User: What chemical problem does a binder face at this site on the carbohydrate-binding family V/XII protein from an unclassified Mesorhizobium?

Target sequence: MADMHAQLAWLSERCGALEACVKELQERPVAQYRGVWANEETYKRGDMTTFGGSTWHCELDSSRGVRPGDGIGWRLMVKKGRDGRDAR

Starting nanobody: QVQLQESGGGLVQAGGSLRLSCAASGRTSGIQKMGWFRQAPGKEREFVAAINWSSGSTNYADSVKGRFTISRDNAKNTVYLQMNSLKPEDTAVYYCAADVQRRGGSMRIYWGQGTQVTVSS

A model of the two together, with the target as the first chain:
């Protein structure tokens, strides 16, 4: 009987820790591809866009009107390929 | 580390001009871009202008294009924002920002403390 109380206490604490971890993971920003960059769109840290053939990652908490490549807060993730002259 | 200090803010009438300065100090060799953002009370911070540190290439928000000019002075490690034809909607705290490449290729953004610009009508 005493061992069952200890096991219940341990399991209860473990469940609480796991629930906190799940909540943290559910609230964590997910990197999202937002399509081709658009001047009127607001981007958040973790968002990804395509611009000039390259893929960019937003490093600002909030970014609007900031063009990738020239502007502050865009990190190059995938450099564009050659100018699309691949053999057919 | 990079420290940014803005100056040049103040009160000006609509149609007037101001010139903001932002002096960079510390480990400035890693700076890739510098620029300006602004934030009006109750609004989100918005981009104003940026300049590529090495090439001098510039980028402007549509709302300021043709009125604001960003430039830099290499000798002083300073970026400037010339603001002409000011409007009441330009009223905000203007923040200097710098994209700095760190060891290992990661990027960090540094911010100044801001300078108040007030445009009265």
């Amino acid at each position: 009987m005493a061992d069952m109380h200890a096991q219940l206490a341990w399991l209860s604490e473990r469940c609480g820790a796991l629930e906190a971890c799940v909540k943290e993971l559910q609230e964590r920003p997910v990197a999202q591809y937002r399509g081709v960059w658009a001047n009127e769109e607001t981007y958040k840290r973790g968002d990804m866009t395509t611009f000039g053939g390259s893929t960019w990652h937003c490093e600002l908490d909030s970014s609007r009107g900031v063009r990738p490549g020239d502007g502050i807060g865009w990190r190059l993730m995938v450099k564009k390929g050659r100018d699309g002259r691949d053999a057919r | 580390q990079v420290q940014l200090q803005e100056s040049g803010g103040g009160l000006v009438q609509a149609g007037g001009s101001l010139r903001l300065s932002c002096a960079a100090s510390g480990r400035t060799s890693g700076i890739q871009k510098m620029g300006w953002f602004r934030q009006a009370p109750g609004k989100e911070r918005e981009f104003v202008a940026a300049i590529n540190w090495s090439s001098g290439s510039t980028n402007y928000a549509d709302s300021v294009k043709g009125r604001f000019t960003i430039s830099r002075d290499n000798a002083k490690n300073t970026v400037y924002l010339q603001m002409n034809s000011l409007k009441p909607e330009d009223t905000a705290v203007y923040y200097c920002a710098a994209d700095v490449q760190r060891r290992g290729g990661s990027m960090r953004i540094y911010w100044g403390q801001g300078t108040q610009v007030t445009v009265s009508s």

Reply: The site is mostly loop, and it mixes charges (target E59, D70, R67, R75), hydrophobic side chains (L60, V66, I72) and glycines that leave the backbone accessible (G69, G71, G73). A binder has to cover the greasy parts without stranding the polar groups beside them. Every structure and outcome here is a computed expectation, and real binding may differ.

Each trial mutates the template, meaning the best design so far. Numbering runs sequentially along each chain and follows no antibody scheme.

User: Does D99A in the binder's CDR3 damage the interface?

Reply: Yes, binding likely suffers. D99 rests against target I72 and hydrogen-bonds to the backbone of G73. Alanine cannot make that bond, which may be why the variant has no reliable placement. D99 stays.

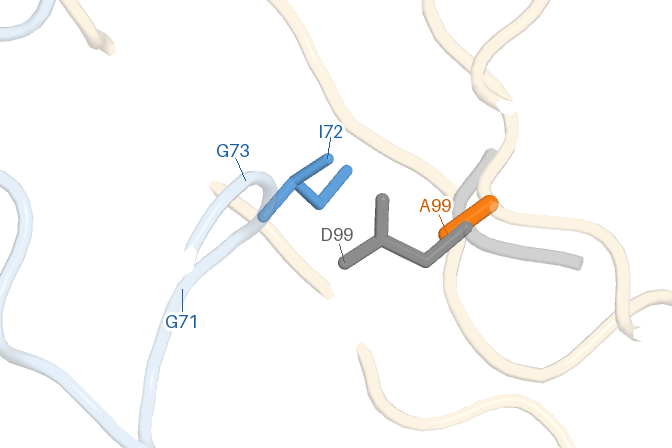
D99A near target G71, I72 and G73, with the old side chain gray, the new one orange and target residues blue. Throughout, dashed lines are the polar contacts of just the one model drawn; a bond that most other predictions lack is treated as absent in the text.

User: If M107L goes into CDR3, is the complex more or less stable?

Reply: More stable, by prediction. Both side chains lie against target E59, G73 and R75, so the contacts don't explain the gain. Leucine is less flexible and may lose less freedom on binding. M107L joins the template.

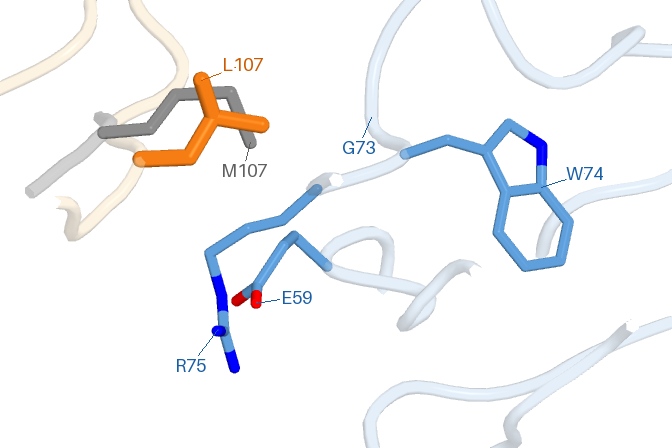
M107L beside target E59, G73, W74 and R75.

User: Does binding survive A50N in CDR2 intact?

Reply: No, it is predicted to weaken greatly. A50 sits against target I72, and with asparagine the model cannot settle on a binding position. In this template, a larger polar group may lack room or partners. The mutation is dropped.

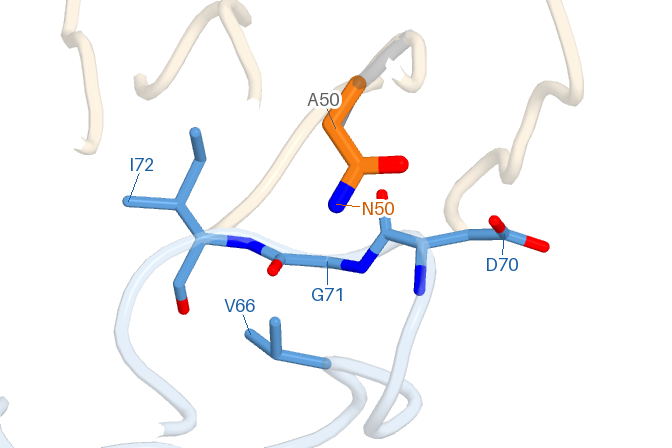
A50N laid onto the earlier design's pose, with target V66, D70, G71 and I72.

User: Does G105D in CDR3 harm the interface?

Reply: No, binding likely holds. Glycine and aspartate both only graze target R75, so the opposite charges yield no evident salt bridge. The template is unchanged.

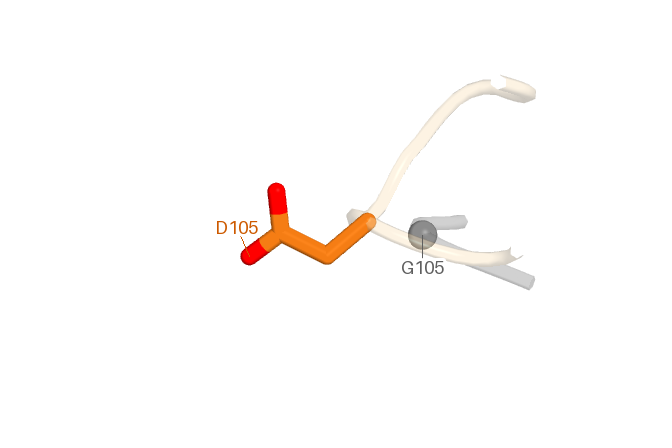
G105D, with no target residue close enough to draw.

User: With A50N/N59H in CDR2, is the complex more or less stable?

Reply: Much less stable, the model suggests. In the template, binder N59 lies against target R67 and D70, and A50 against I72. The variant cannot be placed with confidence. A50N alone behaves the same way, so histidine offers no rescue here. Neither is kept.

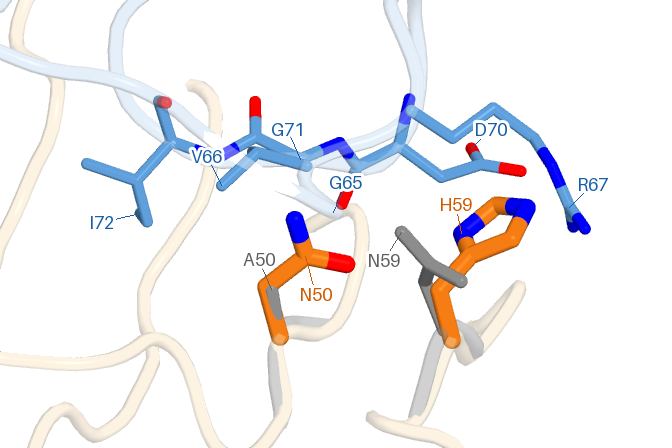
A50N/N59H laid onto the earlier design's pose, with target G65, V66, R67, D70, G71 and I72.

User: Does binding come through G104S intact?

Reply: Yes, it is expected to stay about the same. Neither residue at this CDR3 position makes lasting contact with the target, so the hydroxyl has little to offer. G104 remains.

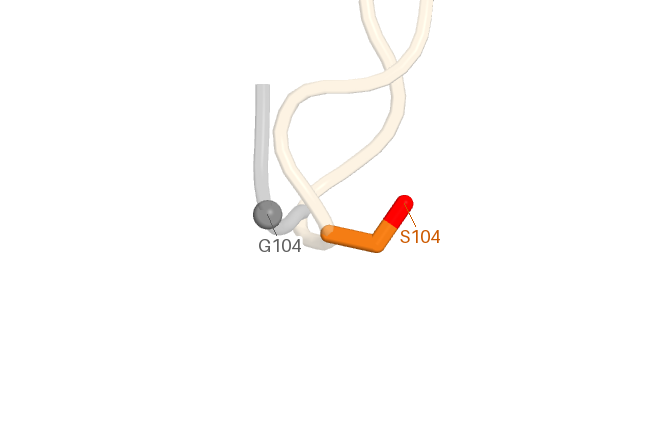
G104S, with no target residue near enough to show.

User: Is I51R in CDR2 damaging?

Reply: No, binding likely holds. Arginine could in principle pair with target D70, but like isoleucine it only brushes that residue. The template keeps I51.

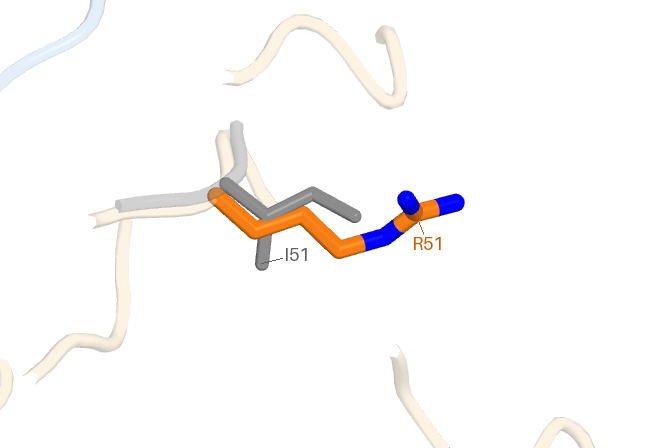
I51R, with no target residue within drawing range.

User: Does I109R in CDR3 make the complex more or less stable?

Reply: Far less stable, as modelled. I109 nestles against target E59, L60 and G73, whereas the arginine variant finds no dependable fit. Although E59 offers an opposite charge, a long, charged side chain probably suits the surface around L60 poorly. I109 stays.

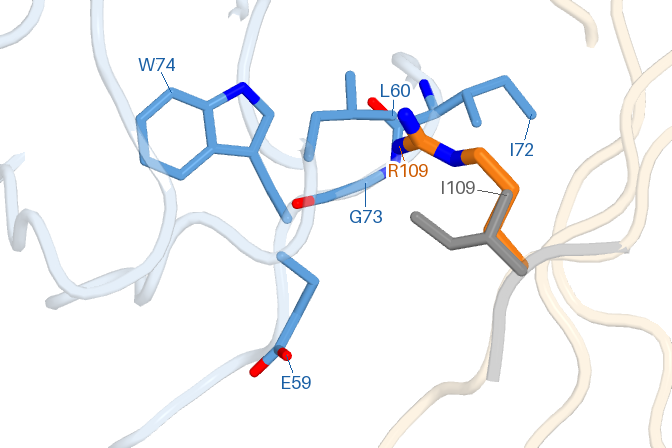
I109R laid onto the earlier design's pose, with target E59, L60, I72, G73 and W74.

User: Does binding survive L107R?

Reply: No, predicted binding falls sharply, and the binder's position becomes uncertain. L107 lies against target E59, G73 and R75. Methionine and leucine both fit here, which suggests a need for uncharged bulk, and arginine may also be repelled by R75. L107 stays.

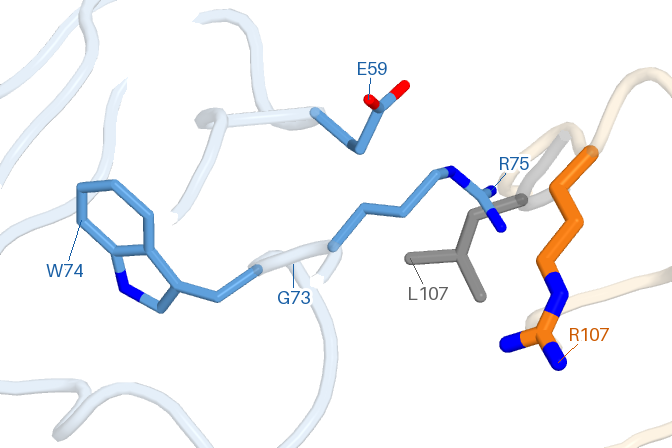
L107R beside target E59, G73, W74 and R75.

User: Does K33N/N59H, spanning CDR1 and CDR2, damage the interface?

Reply: No, it likely benefits binding. K33 rests on target D70, G71 and I72. N33 keeps touching D70 and G71 and hydrogen-bonds to the backbone of G69 and G71. H59 trades asparagine's contact with D70 for V66, stays against R67, and bonds to the backbone of G65 and R67.

Elsewhere, binder N52 bonds to the G69 backbone, the backbone of binder T58 bonds to R67, and binder A97 meets I72. Compact polar groups seem to suit this exposed backbone, though neither mutation can take sole credit. Both enter the template.

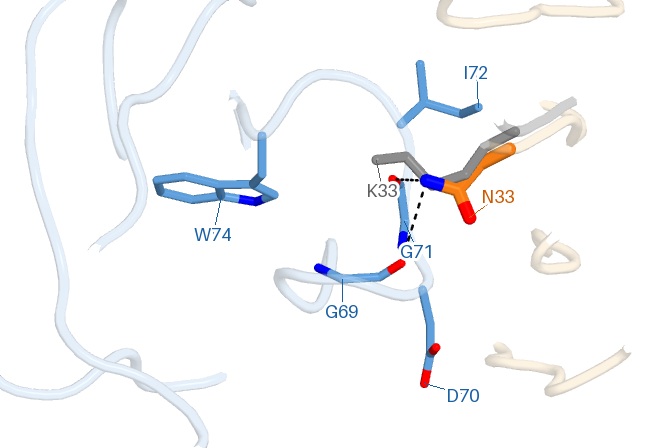
K33N beside target G69, D70, G71, I72 and W74.

User: With G105P/I109L in CDR3, is the complex more or less stable?

Reply: Much less stable in the prediction, with no trustworthy binding position. G105 only skims target R75, while I109 sits against E59, L60 and G73. Proline may restrict the loop, or leucine's different branching may spoil the fit, and this trial cannot separate the two. Both are dropped.

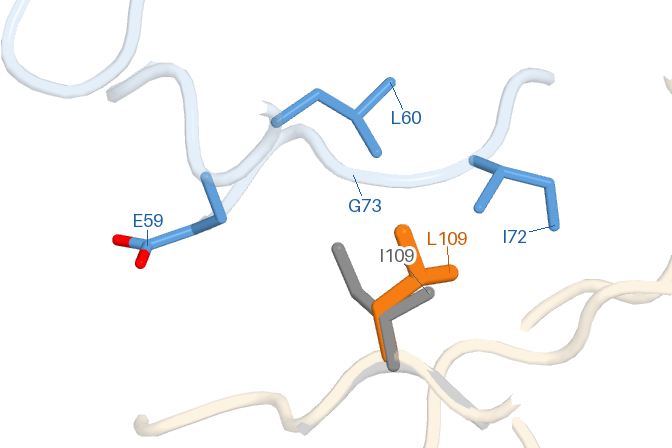
I109L laid onto the earlier design's pose, with target E59, L60, I72 and G73.

User: Does binding survive A50N/G105D intact?

Reply: Yes, and it is predicted to improve greatly. In this template A50 hardly reaches target D70 and G71, whereas N50 bonds to the D70 backbone and rests on G71. Position 105 still just grazes R75. Binder H59 gains a bond to R67 and contact with D70 but loses its bond to the G65 backbone. The bonds from binder S57 to D70 and from the T58 backbone to R67 also go. Both mutations are kept.

The unfavorable A50N/N59H variant differs from this one only in having K33 and G105. The contacts suggest that N33 lets N50 fit against the same loop, but a contribution from D105 is not excluded.

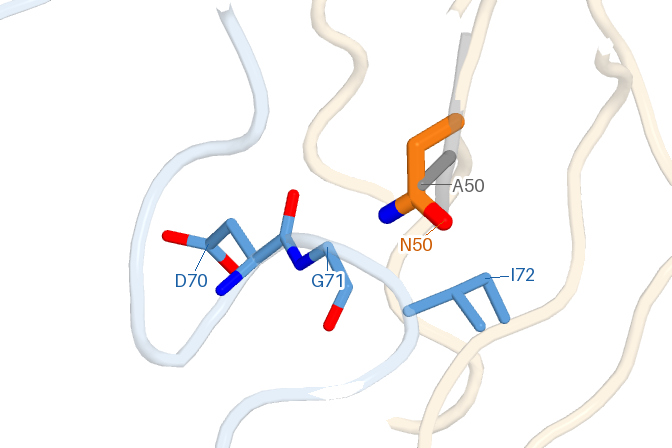
A50N beside target D70, G71 and I72.

User: Does M34Y/A98D hurt the interface?

Reply: Yes, binding likely suffers. M34 in CDR1 and A98 in CDR3 each touch target I72 only faintly. Y34 loses that contact and D98 adds none. Binder N33 shifts from D70 to I72, N50 gains a bond to the I72 backbone, N52 trades its G69 bond for contact with D70, and F37 leaves V66. The added bulk or charge may act indirectly, by displacing neighbors. Neither is kept.

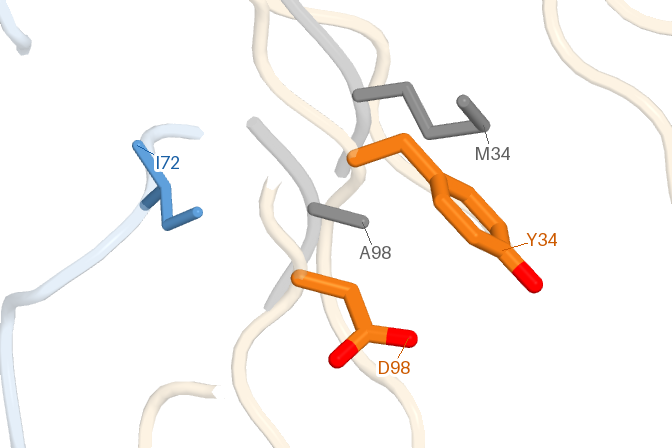
M34Y/A98D near target I72.

User: Is the complex more or less stable with N33S?

Reply: Far less stable, according to the model, which cannot place the variant reliably. N33 now lies against target D70 and G71. Serine is polar too, but may be too short to support that loop. N33 stays.

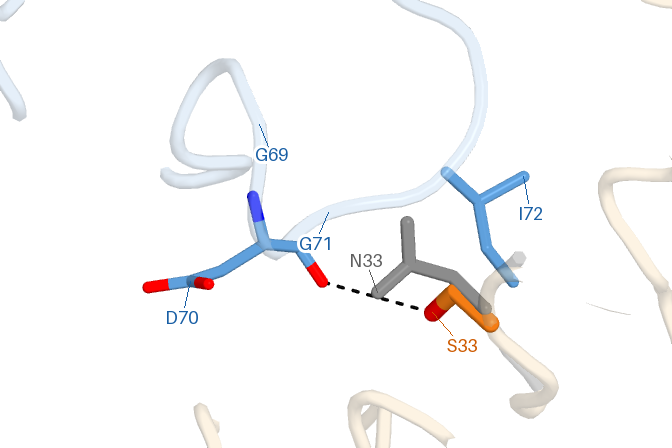
N33S beside target G69, D70, G71 and I72.

User: Does binding withstand N50D/D99N?

Reply: No, it is expected to weaken severely, with no well-defined complex. N50 bonds to the backbone of target D70, and D99 to that of G73. The swaps preserve shape but alter charge and hydrogen bonding: D50 has no side-chain donor and brings negative charge near D70, while N99 is a weaker acceptor. Either could be responsible, and both are dropped.

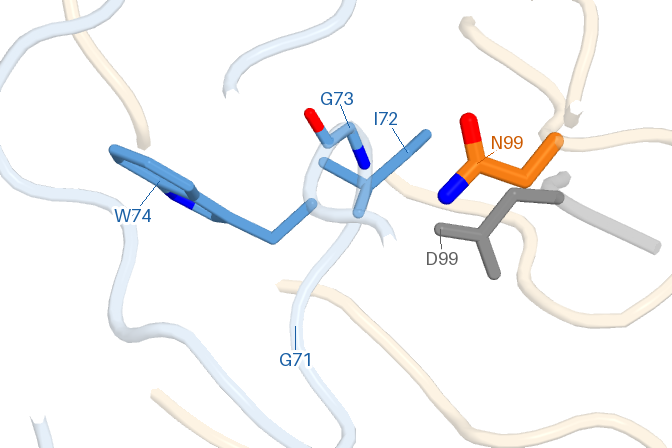
D99N beside target G71, I72, G73 and W74.

User: Does S55F/S57H in CDR2 damage the interface?

Reply: No, binding likely holds. Both serines are at the fringe of target D70. F55 makes no steady contact, while H57 leans on D70 and hydrogen-bonds to it. An extra bond at an exposed edge may do little more than replace water. The template is unchanged.

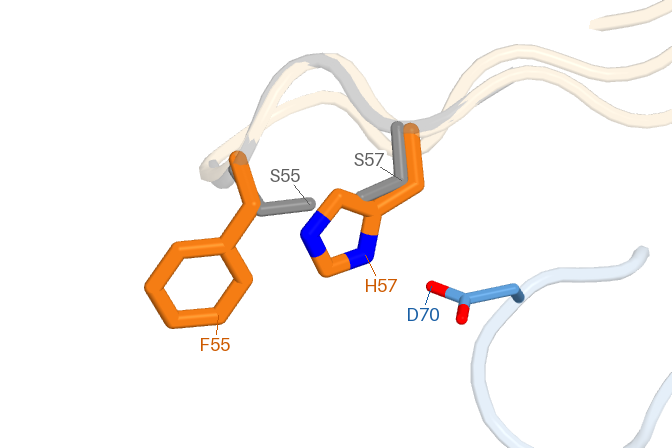
S55F/S57H near target D70.

User: With N33S/H59N, is the complex more or less stable?

Reply: Much less stable, by prediction. S33 only skims the target D70 and G71 that N33 rests on. N59 keeps histidine's bond to R67 and swaps close contact with D70 for a bond to it. Binder S57 also bonds to D70 and N50 meets I72, but N52 loses its bonds to G69 and D70, merely resting on the latter, and F37 leaves V66. N33S alone is already very unfavorable, so the effect of H59N is unclear. Neither is kept.

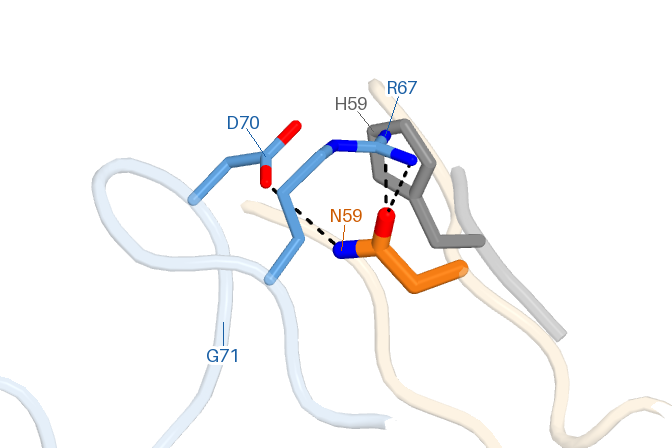
H59N beside target R67, D70 and G71.

User: Does binding survive G35E/L107V intact?

Reply: No, modelled binding drops steeply and no convincing arrangement emerges. G35 lies at the edge of target I72, where glutamate would add bulk and charge. L107 spans target E59, G73, W74 and R75, which valine may be too short to cover. The blame cannot be divided, and both are dropped.

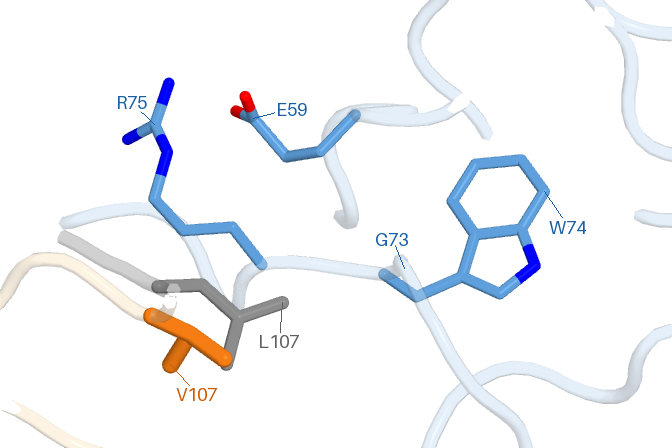
L107V laid onto the earlier design's pose, with target E59, G73, W74 and R75.

User: Does N50A/I109L damage the interface?

Reply: Yes, binding likely suffers badly. A50 loses the bond to the target D70 backbone and only brushes the loop. L109 keeps E59 but lets go of L60 and G73. Binder N52 loses its bond to D70, S57 gains one, and H59 moves from D70 toward G65 and V66. Both mutated sites lose contacts, so both may contribute. The template stands.

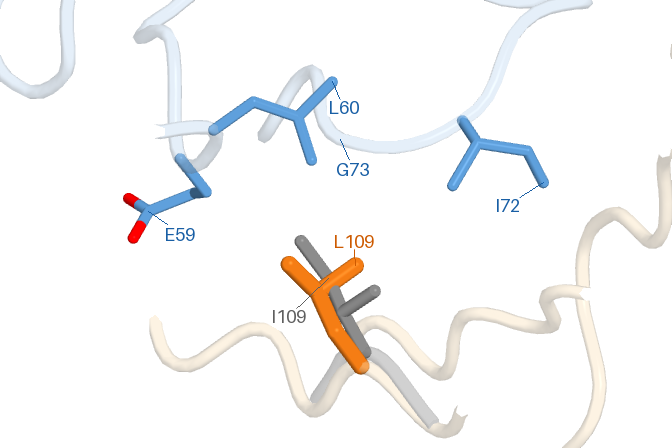
I109L beside target E59, L60, I72 and G73.

User: Which design is best overall?

Reply: The one carrying K33N/A50N/N59H/G105D/M107L. It is predicted to bind far better than the start, and its interface is modelled with confidence.

Final sequence: QVQLQESGGGLVQAGGSLRLSCAASGRTSGIQNMGWFRQAPGKEREFVANINWSSGSTHYADSVKGRFTISRDNAKNTVYLQMNSLKPEDTAVYYCAADVQRRGDSLRIYWGQGTQVTVSS

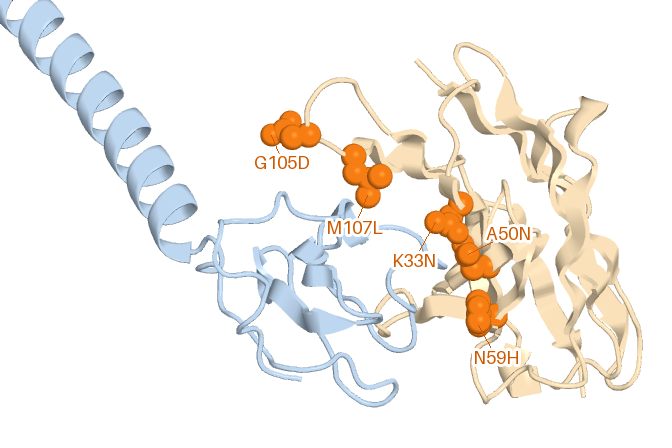
The whole final complex, with the target pale blue, the binder pale orange and side chains that differ from the start as orange spheres.

User: What does this target want from a binder?

Reply: The predictions favor compact polar side chains along the target loop from R67 to G73. Binder N33 rests on D70 and G71, N50 and N52 bond to the backbone of D70 and G69, H59 bonds to R67, and D99 to the G73 backbone. These choices appear interdependent, since N50 is favorable only in the design that also has N33, H59 and D105.

Next to them, the predictions favor well-fitted hydrophobic groups: leucine at binder 107 across target E59, G73, W74 and R75, and isoleucine at 109 against E59, L60 and G73. Framework F37 and F47, untested by mutation, cover V66, with F37 also reaching L60 and I72.

They disfavor arginine at 107 or 109, even with an acidic target residue nearby, as well as serine at 33 and alanine at 99. Leucine at 109 is suspect, though never tested alone. The mutations I51R, G104S and S55F/S57H, at the binder's margins, change little.